Mutating a minibinder against a META domain-containing protein

The starting design is a minibinder of 63 residues, and it sits with its first strand paired against a strand of the target and its first helix lying across the neighbouring surface. That target is a META domain-containing protein from Gilvimarinus. All structures and effects on binding described here are computed predictions, not laboratory measurements.

The target sequence: MVDVKTWLGMAAAMVVTACTHQPASQADPELLGSLMQNSWRIESIAAGGVIDYSPAQLTFAADGTFSGNGTCNRIFGDYKLEGALLSIAQNIAATRMACPEALMNQEQKLLQVLPGTHKVVLDNAILTLTNSAGKEVIKAAATAP

The starting binder sequence: SNFIVIMDEKGGPDDPEVEAIYQEFMAEYMPVRHDAAAVEALVRKYNEKYADSGFRPEIEYLN

Structure prediction before any mutation:
């Protein structure tokens, strides 16, 4: 439920659901917009580096899905943003190709850390995800989608 | 149910026939992705319809 009196007066011409100007359980609209406007090249996994020329990347769609390259395989799943908390669902769909060991090891690390609830920080086109234990698990740079 | 979908692709994304089937599957999978019975039916449909292709989806239940 939003405070509809103040906002609805201005939004009479805009169709926005009752979930705007909202408690922390709603997405931060500026953060959500930034997530969706960019592709995110992954530069660090579990505070460790990535392989040279790493293809690992994620994109986030308005429909609550994400997709990307897990390093070797294409991956797809569900996300939800509540305030600055990004939750990624465990049920990730993926292709199954064999790649060299370094690529498969990196993909395994990515898929191990990706599910769960993360605190999102976006600063200077760098996306940082921190898990509930306070550990940085993903750092990514914005690129054109 | 807690499951994932895994998609074997003979020839991978460089085979245009396999890529077309993959795109068709994904368009049908995404709207039903949370319904295990619907996903099971979809996986059976694609393995039957495209039995001679390089595209092989499967469902895997997580423990």
């Amino acid at each position: 439920m939003v405070d509809v009196k103040t906002w609805l007066g201005m939004a009479a011409a805009m169709v926005v659901t009752a979930c705007t100007h909202q408690p922390a359980s709603q997405a931060d609209p500026e953060l959500l917009g930034s997530l969706m406007q960019n592709s995110w090249r992954i530069e660090s996994i579990a505070a460790g580096g990535v392989i040279d020329y790493s293809p690992a990347q994620l994109t986030f769609a308005a429909d609550g899905t994400f997709s990307g390259n897990g390093t070797c395989n294409r991956i797809f799943g569900d996300y939800k943003l509540e305030g600055a908390l990004l939750s990624i669902a465990q049920n990730i769909a993926a292709t199954r190709m064999a790649c060299p060991e370094a690529l498969m090891n990196q993909e395994q690390k990515l898929l191990q850390v990706l599910p769960g609830t993360h605190k999102v920080v976006l600063d200077n086109a760098i996306l940082t995800l921190t898990n509930s234990a306070g550990k940085e698990v993903i750092k990514a740079a914005a690129t054109a989608p | 149910s807690n499951f994932i979908v895994i998609m074997d692709e003979k020839g991978g994304p460089d085979d245009p026939e396999v890529e077309a089937i993959y795109q068709e599957f994904m368009a049908e999978y995404m709207p039903v992705r949370h319904d295990a019975a619907a996903v099971e039916a979809l996986v059976r449909k694609y393995n039957e319809k495209y039995a001679d292709s390089g595209f092989r989806p499967e469902i895997e239940y997580l423990n």

Along the paired strand, binder Val5 and Met7 make backbone hydrogen bonds with target Ala94, and Met7 also bonds to the backbone of target Arg96. Binder Asp8 and Glu58 form salt bridges with that arginine, while binder Glu9 and Glu19 do the same with target Arg74. From the helix, binder Tyr22 and Met26 rest against target Phe76, and in the loop beyond, binder Arg33 and His34 reach target Asp78. Each variant we look at mutates the binder's running best and is compared with it.

1. We begin with Phe3Leu in the first strand and Ala51Pro in a loop, which together are predicted to strengthen binding. Position 3 only grazes target Asn91 before and after, and position 51 has no lasting contact in either form. Elsewhere, binder Glu9 gains a backbone hydrogen bond with target Arg96 and binder Leu62 settles against target Asn91, while binder Ile4 leaves target Ile92. The binder may be seated a little differently, though we cannot credit either mutation alone. Both are carried forward.

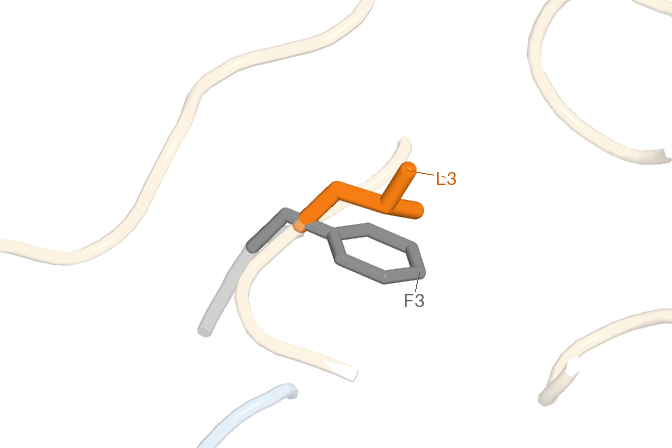
Phe3Leu has no target residue near enough to draw; in the close-ups, the old side chain is gray, the new one orange and target residues blue. Each close-up shows one of several predicted models, with close polar atoms joined by dashes; the description keeps to bonds found in a majority of the models.

2. With Pro13Ala, in a loop, the modelled interaction gets much weaker. The proline lies against target Met97, whereas the alanine variant cannot be placed on the target with confidence. Proline supplies both a nonpolar ring and a constrained backbone, and either may matter here. Pro13 stays.

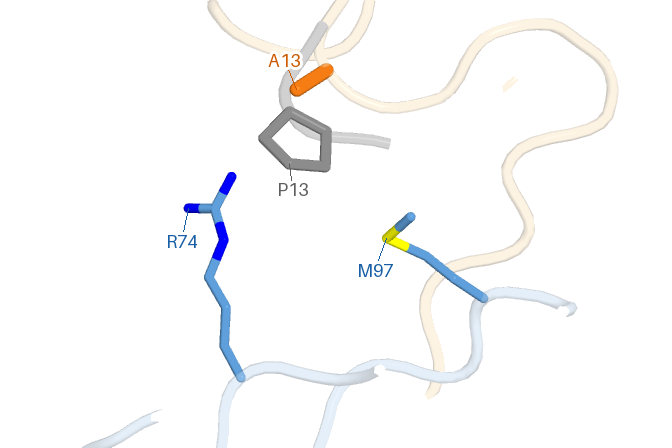
Pro13Ala, shown with target Arg74 and Met97.

3. Asp8Leu, in the first strand, is predicted to be severely damaging. Aspartate forms a salt bridge with target Arg96, and with leucine no reliable complex emerges. A plausible reason is that a hydrocarbon side chain offers nothing to balance the arginine's charge. We keep the aspartate.

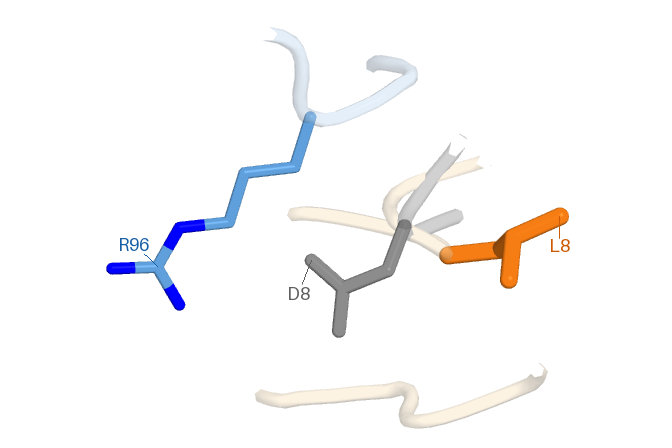
Asp8Leu beside target Arg96.

4. Next is Ile59Leu, in the second strand, and predicted affinity decreases sharply. Ile59 has no persistent contact with the target, yet the leucine variant has no dependable bound position. The contacts do not explain this, although isoleucine's branching near the backbone suits strands and may support the binder's own fold. The running best is unchanged.

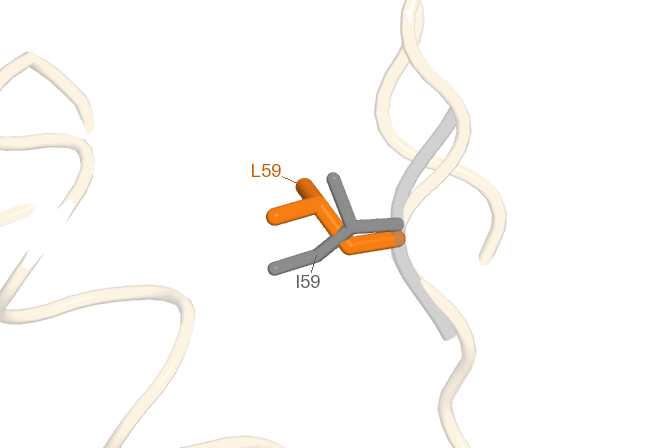
Ile59Leu, with no target residue close enough to be drawn.

5. Leu62Asn, near the binder's C terminus, is predicted to weaken binding greatly. Leucine leans on the target loop at Gln90 and Asn91, and with asparagine the binder's placement becomes uncertain. Those target residues are polar, but their carbon atoms can still meet a nonpolar side chain, which may be what leucine provides. Leu62 is retained.

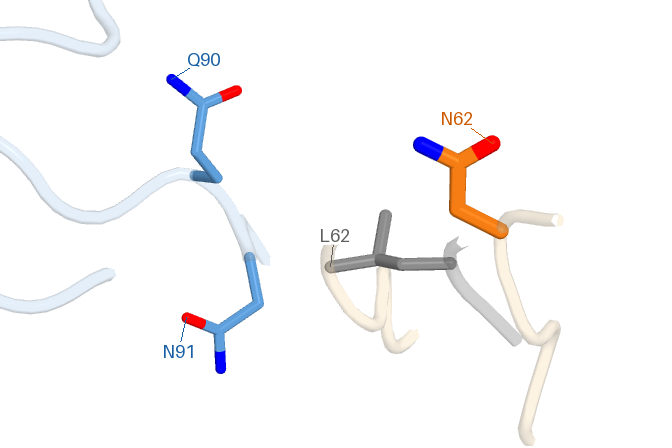
Leu62Asn next to target Gln90 and Asn91.

6. At the other end of the chain, Ser1Glu makes the design far less likely to bind, by the model. Serine just brushes target Asn91, and glutamate finds no regular partner. Binder Arg33 gains packing against target Asp78, but binder Glu9 loses its backbone bond to target Arg96 and binder Leu62 leaves target Asn91. The local contact seems too slight to explain so large an effect, so a wider shift may be involved. We stay with serine.

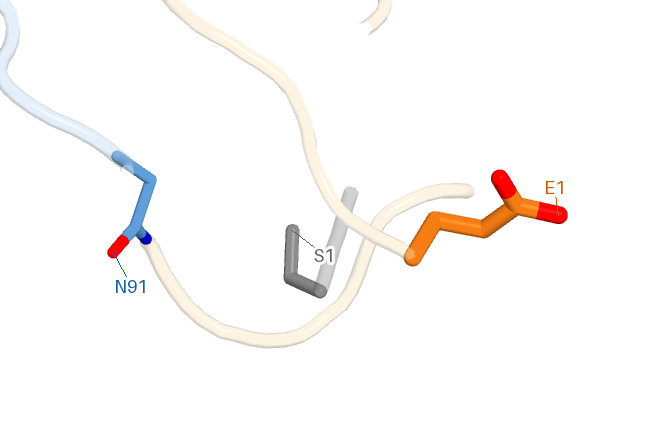
Ser1Glu, with target Asn91 in view.

7. Ile6Tyr and Glu9Met come together in the first strand, and predicted affinity is about unchanged. Tyrosine keeps isoleucine's contact with target Arg96 and adds target Ala94. Methionine still meets target Thr95 and reaches target Met97, but gives up the salt bridge to target Arg74 and the backbone bond to target Arg96. Binder Glu60 also loses its salt bridge to that last residue. New packing may offset lost polar contacts, but the two mutations cannot be separated, and neither is kept.

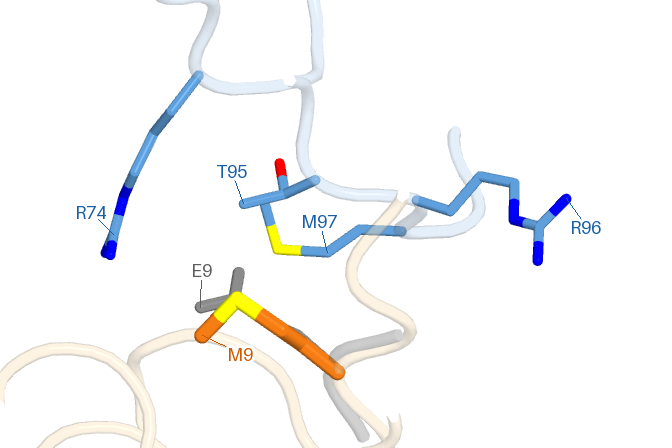
Glu9Met among target Arg74, Thr95, Arg96 and Met97.

8. Asp8Glu lengthens a first-strand side chain by one carbon, and the modelled interaction gets far weaker. Where aspartate pairs with target Arg96, glutamate yields no trustworthy bound arrangement despite carrying the same charge. Taken with the leucine variant, this suggests that the position depends on aspartate's short reach or local geometry, and that charge alone is not enough. Asp8 remains.

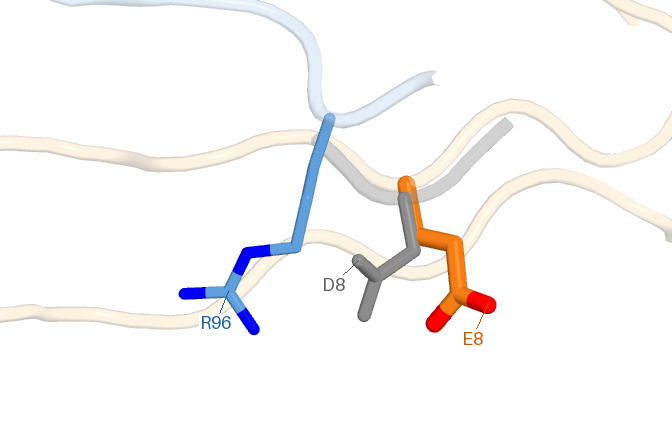
Asp8Glu, shown with target Arg96.

9. In the first helix, Glu19Asp is predicted to weaken binding. Both acids form a salt bridge with target Arg74. However, binder Glu9 loses its backbone bond to target Arg96 and binder Leu62 parts from target Gln90, while binder Arg33 gains packing against target Asp78. Holding the bridge with a shorter side chain may pull the binder out of position. We keep Glu19.

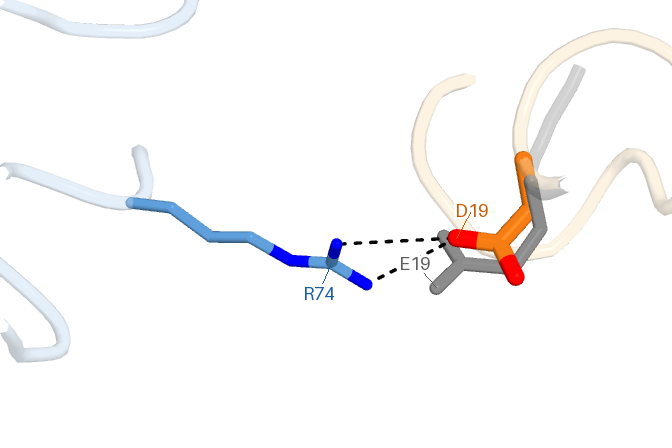
Glu19Asp alongside target Arg74.

10. Further along that helix we try Met30Arg, and predicted affinity increases. Methionine simply rests on target Thr65. Arginine hydrogen-bonds to it, forms a salt bridge with target Asp63 and lies against target Phe76. Other contacts rearrange too: binder Tyr29 replaces binder Tyr22 on target Phe76, for example, and binder Glu9 loses its backbone bond to target Arg96. Arginine's long stem and charged tip appear to suit this mixed surface, though this variant cannot tell us which contact matters. Arg30 joins the running best.

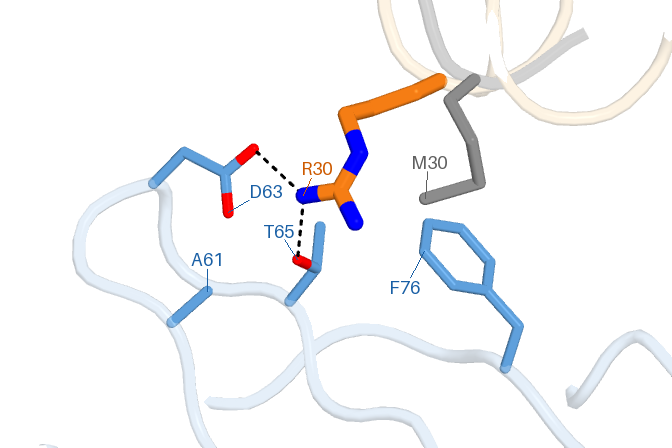
Met30Arg with target Ala61, Asp63, Thr65 and Phe76.

11. Gln23Val, also in the first helix, is predicted to be highly damaging. Glutamine only skims target Arg74, and valine makes no sustained contact, so the interface explains little. Valine is generally less comfortable in a helix, and it might disturb the segment carrying binder Glu19, Tyr22 and Met26. The mutation is dropped.

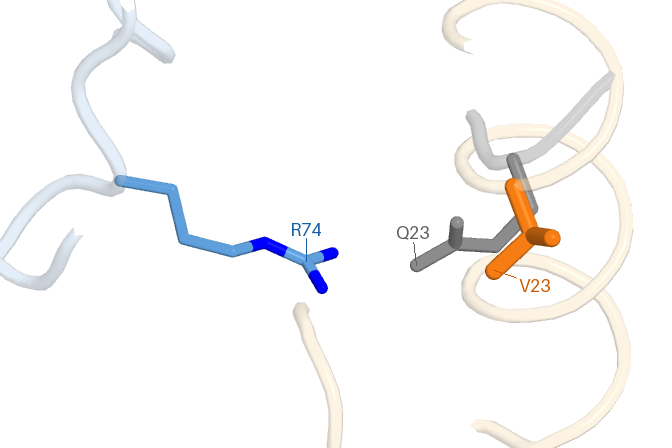
Gln23Val, with target Arg74 drawn.

12. Back in the first strand, Glu9Phe is predicted to be advantageous. Glutamate has a salt bridge with target Arg74 and touches target Thr95, while phenylalanine lies against both and extends to target Met97. Meanwhile binder Pro13 loses contact with target Arg74 and Met97, and binder Met7 with target Thr95. A broad aromatic ring can cover nonpolar atoms and interact favorably with arginine, which may more than repay the lost charge pair. Phe9 is carried forward.

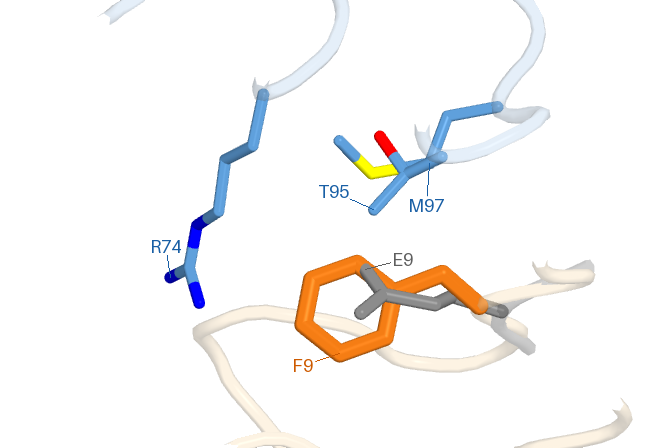
Glu9Phe amid target Arg74, Thr95 and Met97.

13. With Glu19Met in the helix, predicted affinity decreases steeply. Methionine cannot reproduce glutamate's salt bridge to target Arg74, and the variant has no convincing placement on the target. Recall that aspartate keeps the bridge and suffers a smaller predicted loss. Together, the two suggest that both charge and reach count here, so Glu19 stays.

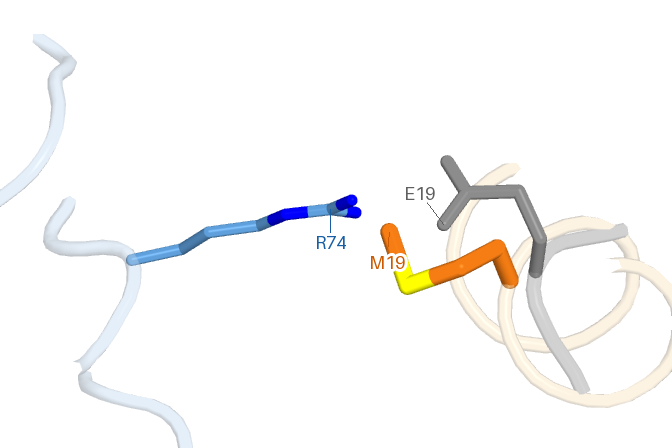
Glu19Met near target Arg74, with the variant laid onto the earlier design's pose.

14. Phe9Gln, in the first strand, leaves the design much less likely to bind, by the model. Of the ring's contacts with target Arg74, Thr95 and Met97, glutamine keeps only the threonine. Binder Asp8 also loses its salt bridge to target Arg96, and binder Tyr22 and Leu62 lose some packing, although binder Asn2 and Ile4 gain some. Glutamine has neither glutamate's charge nor the nonpolar surface of methionine or phenylalanine, which may explain the result. We keep Phe9.

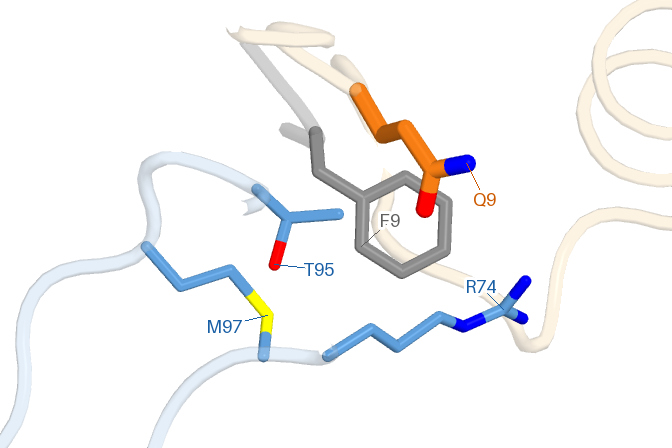
Phe9Gln, shown with target Arg74, Thr95 and Met97.

15. His34Lys, in the loop after the first helix, is predicted to be tolerated, with little change in binding. Histidine hydrogen-bonds to target Asp78 and rests against it, while lysine hardly reaches it. Binder Met7 regains contact with target Thr95. Notice that placing a positive charge near an acid does not guarantee a salt bridge, and that histidine's bond seems dispensable. The running best keeps His34.

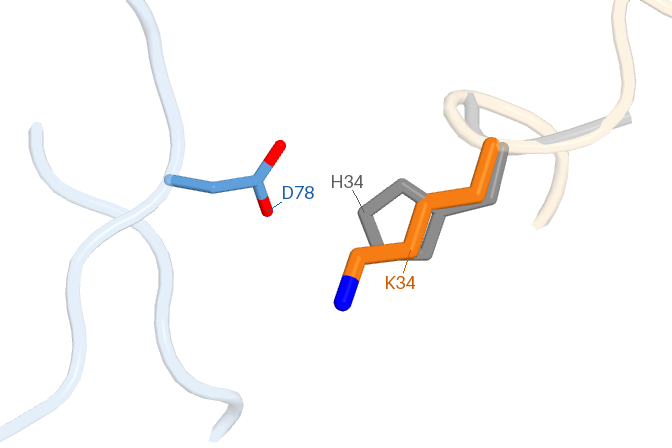
His34Lys beside target Asp78.

16. In the second strand, Glu58His leaves the modelled interaction about as strong as before. A salt bridge with target Arg96 gives way to a glancing contact. Binder Asp8 and Glu60 are also placed to pair with that arginine, which may make this acid redundant. The mutation is not taken up.

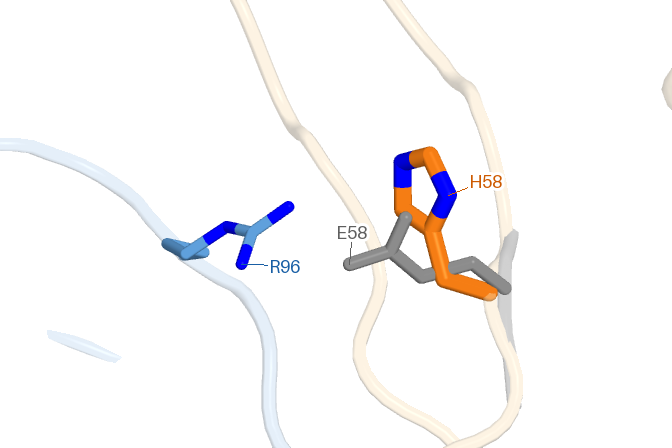
Glu58His next to target Arg96.

17. Now Glu58Asp in the second strand is combined with Leu62Phe near the C terminus, and predicted affinity holds roughly level. The shorter acid no longer engages target Arg96, while phenylalanine meets target Gln90 and Asn91 just as leucine does. This fits a dispensable bridge at position 58 and a preference for nonpolar bulk at 62, although opposing effects could be cancelling. Neither is carried forward.

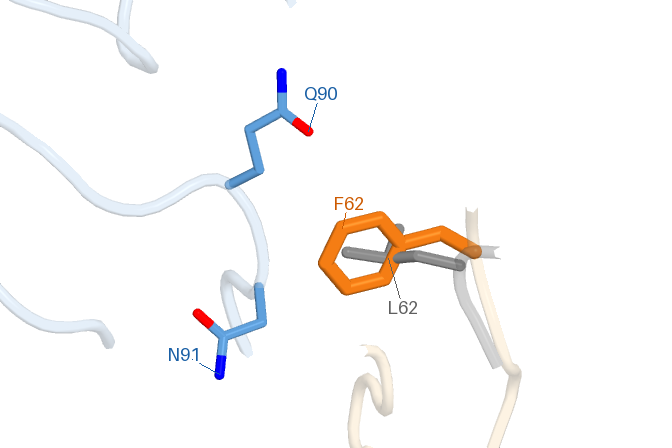
Leu62Phe with target Gln90 and Asn91.

18. Arg30Val, in the first helix, is predicted to leave binding much the same. Valine keeps the contact with target Phe76 but loses the salt bridge to target Asp63 and the hydrogen bond to target Thr65. Binder Arg33 also lets go of those two residues, and binder His34 loses its packing against target Asp78. Arginine's polar contacts therefore look optional. Its earlier predicted gain may owe more to reaching target Phe76, which valine does and methionine does not. Arg30 stays in place.

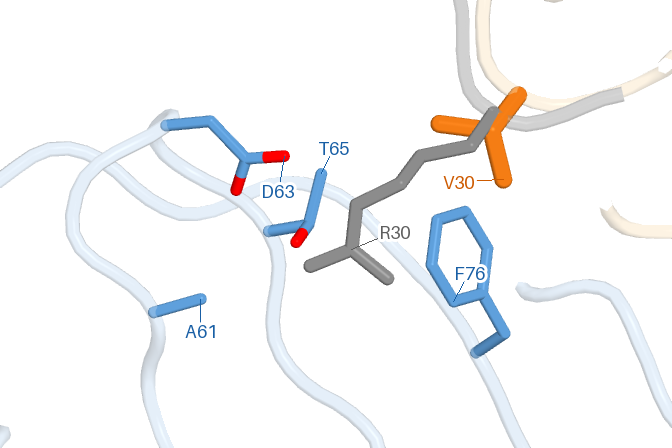
Arg30Val among target Ala61, Asp63, Thr65 and Phe76.

19. Met26Ile in the helix and Arg33Tyr in the following loop are together predicted to weaken binding drastically. In the running best, both original side chains lie against target Phe76. Binder Arg33 also touches target Thr65, bonds to the backbone of target Asp63 and forms a salt bridge with target Asp78. The variant cannot be positioned reliably. The lost charge, a branched residue in the helix, or both could be responsible, and neither mutation is kept.

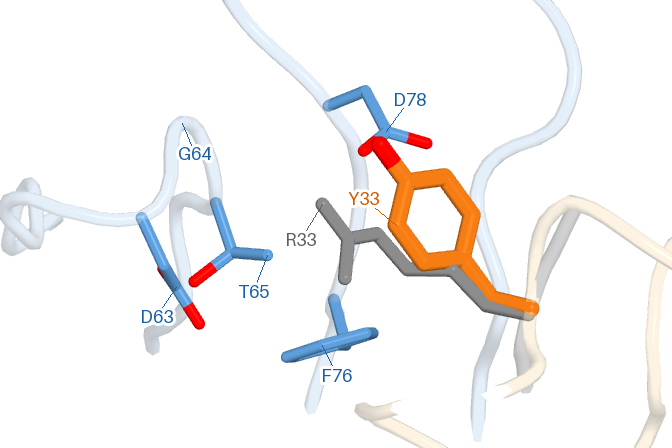
Arg33Tyr with target Asp63, Gly64, Thr65, Phe76 and Asp78, the variant being laid onto the earlier design's pose.

The best design overall carries Phe3Leu, Glu9Phe, Met30Arg and Ala51Pro. It is predicted to bind far more strongly than the starting design, and its interface is modelled with confidence.

Its sequence is: SNLIVIMDFKGGPDDPEVEAIYQEFMAEYRPVRHDAAAVEALVRKYNEKYPDSGFRPEIEYLN

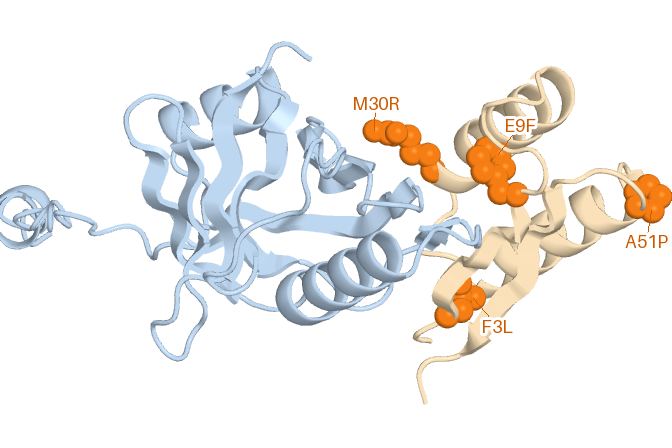
The whole final complex, with the target in pale blue, the binder in pale orange and the side chains that differ from the start as orange spheres.

So what does this target want from a binder? The predictions favor a strand that pairs, through binder Val5 and Met7, with the backbone of target Ala94 and Arg96. Around it they favor acids of particular lengths: aspartate at binder position 8 for target Arg96, and glutamate at 19 for target Arg74. They also favor an aromatic ring at binder position 9, spanning target Arg74, Thr95 and Met97, and a bulky nonpolar residue at binder position 62, against target Gln90 and Asn91. At binder position 30, either arginine or valine reaches target Phe76 and serves about equally. Binder Met26 and Arg33 meet the same ring and are best retained, though they are only tested together.

Binder positions 34 and 58 appear more forgiving. The predictions argue against resizing or neutralizing the acids at binder positions 8 and 19, and against polar amides at 9 and 62. They also favor keeping binder Pro13, along with Ser1, Gln23 and Ile59. Those last three have little or no contact with the target, yet the substitution tried at each carries a large predicted cost.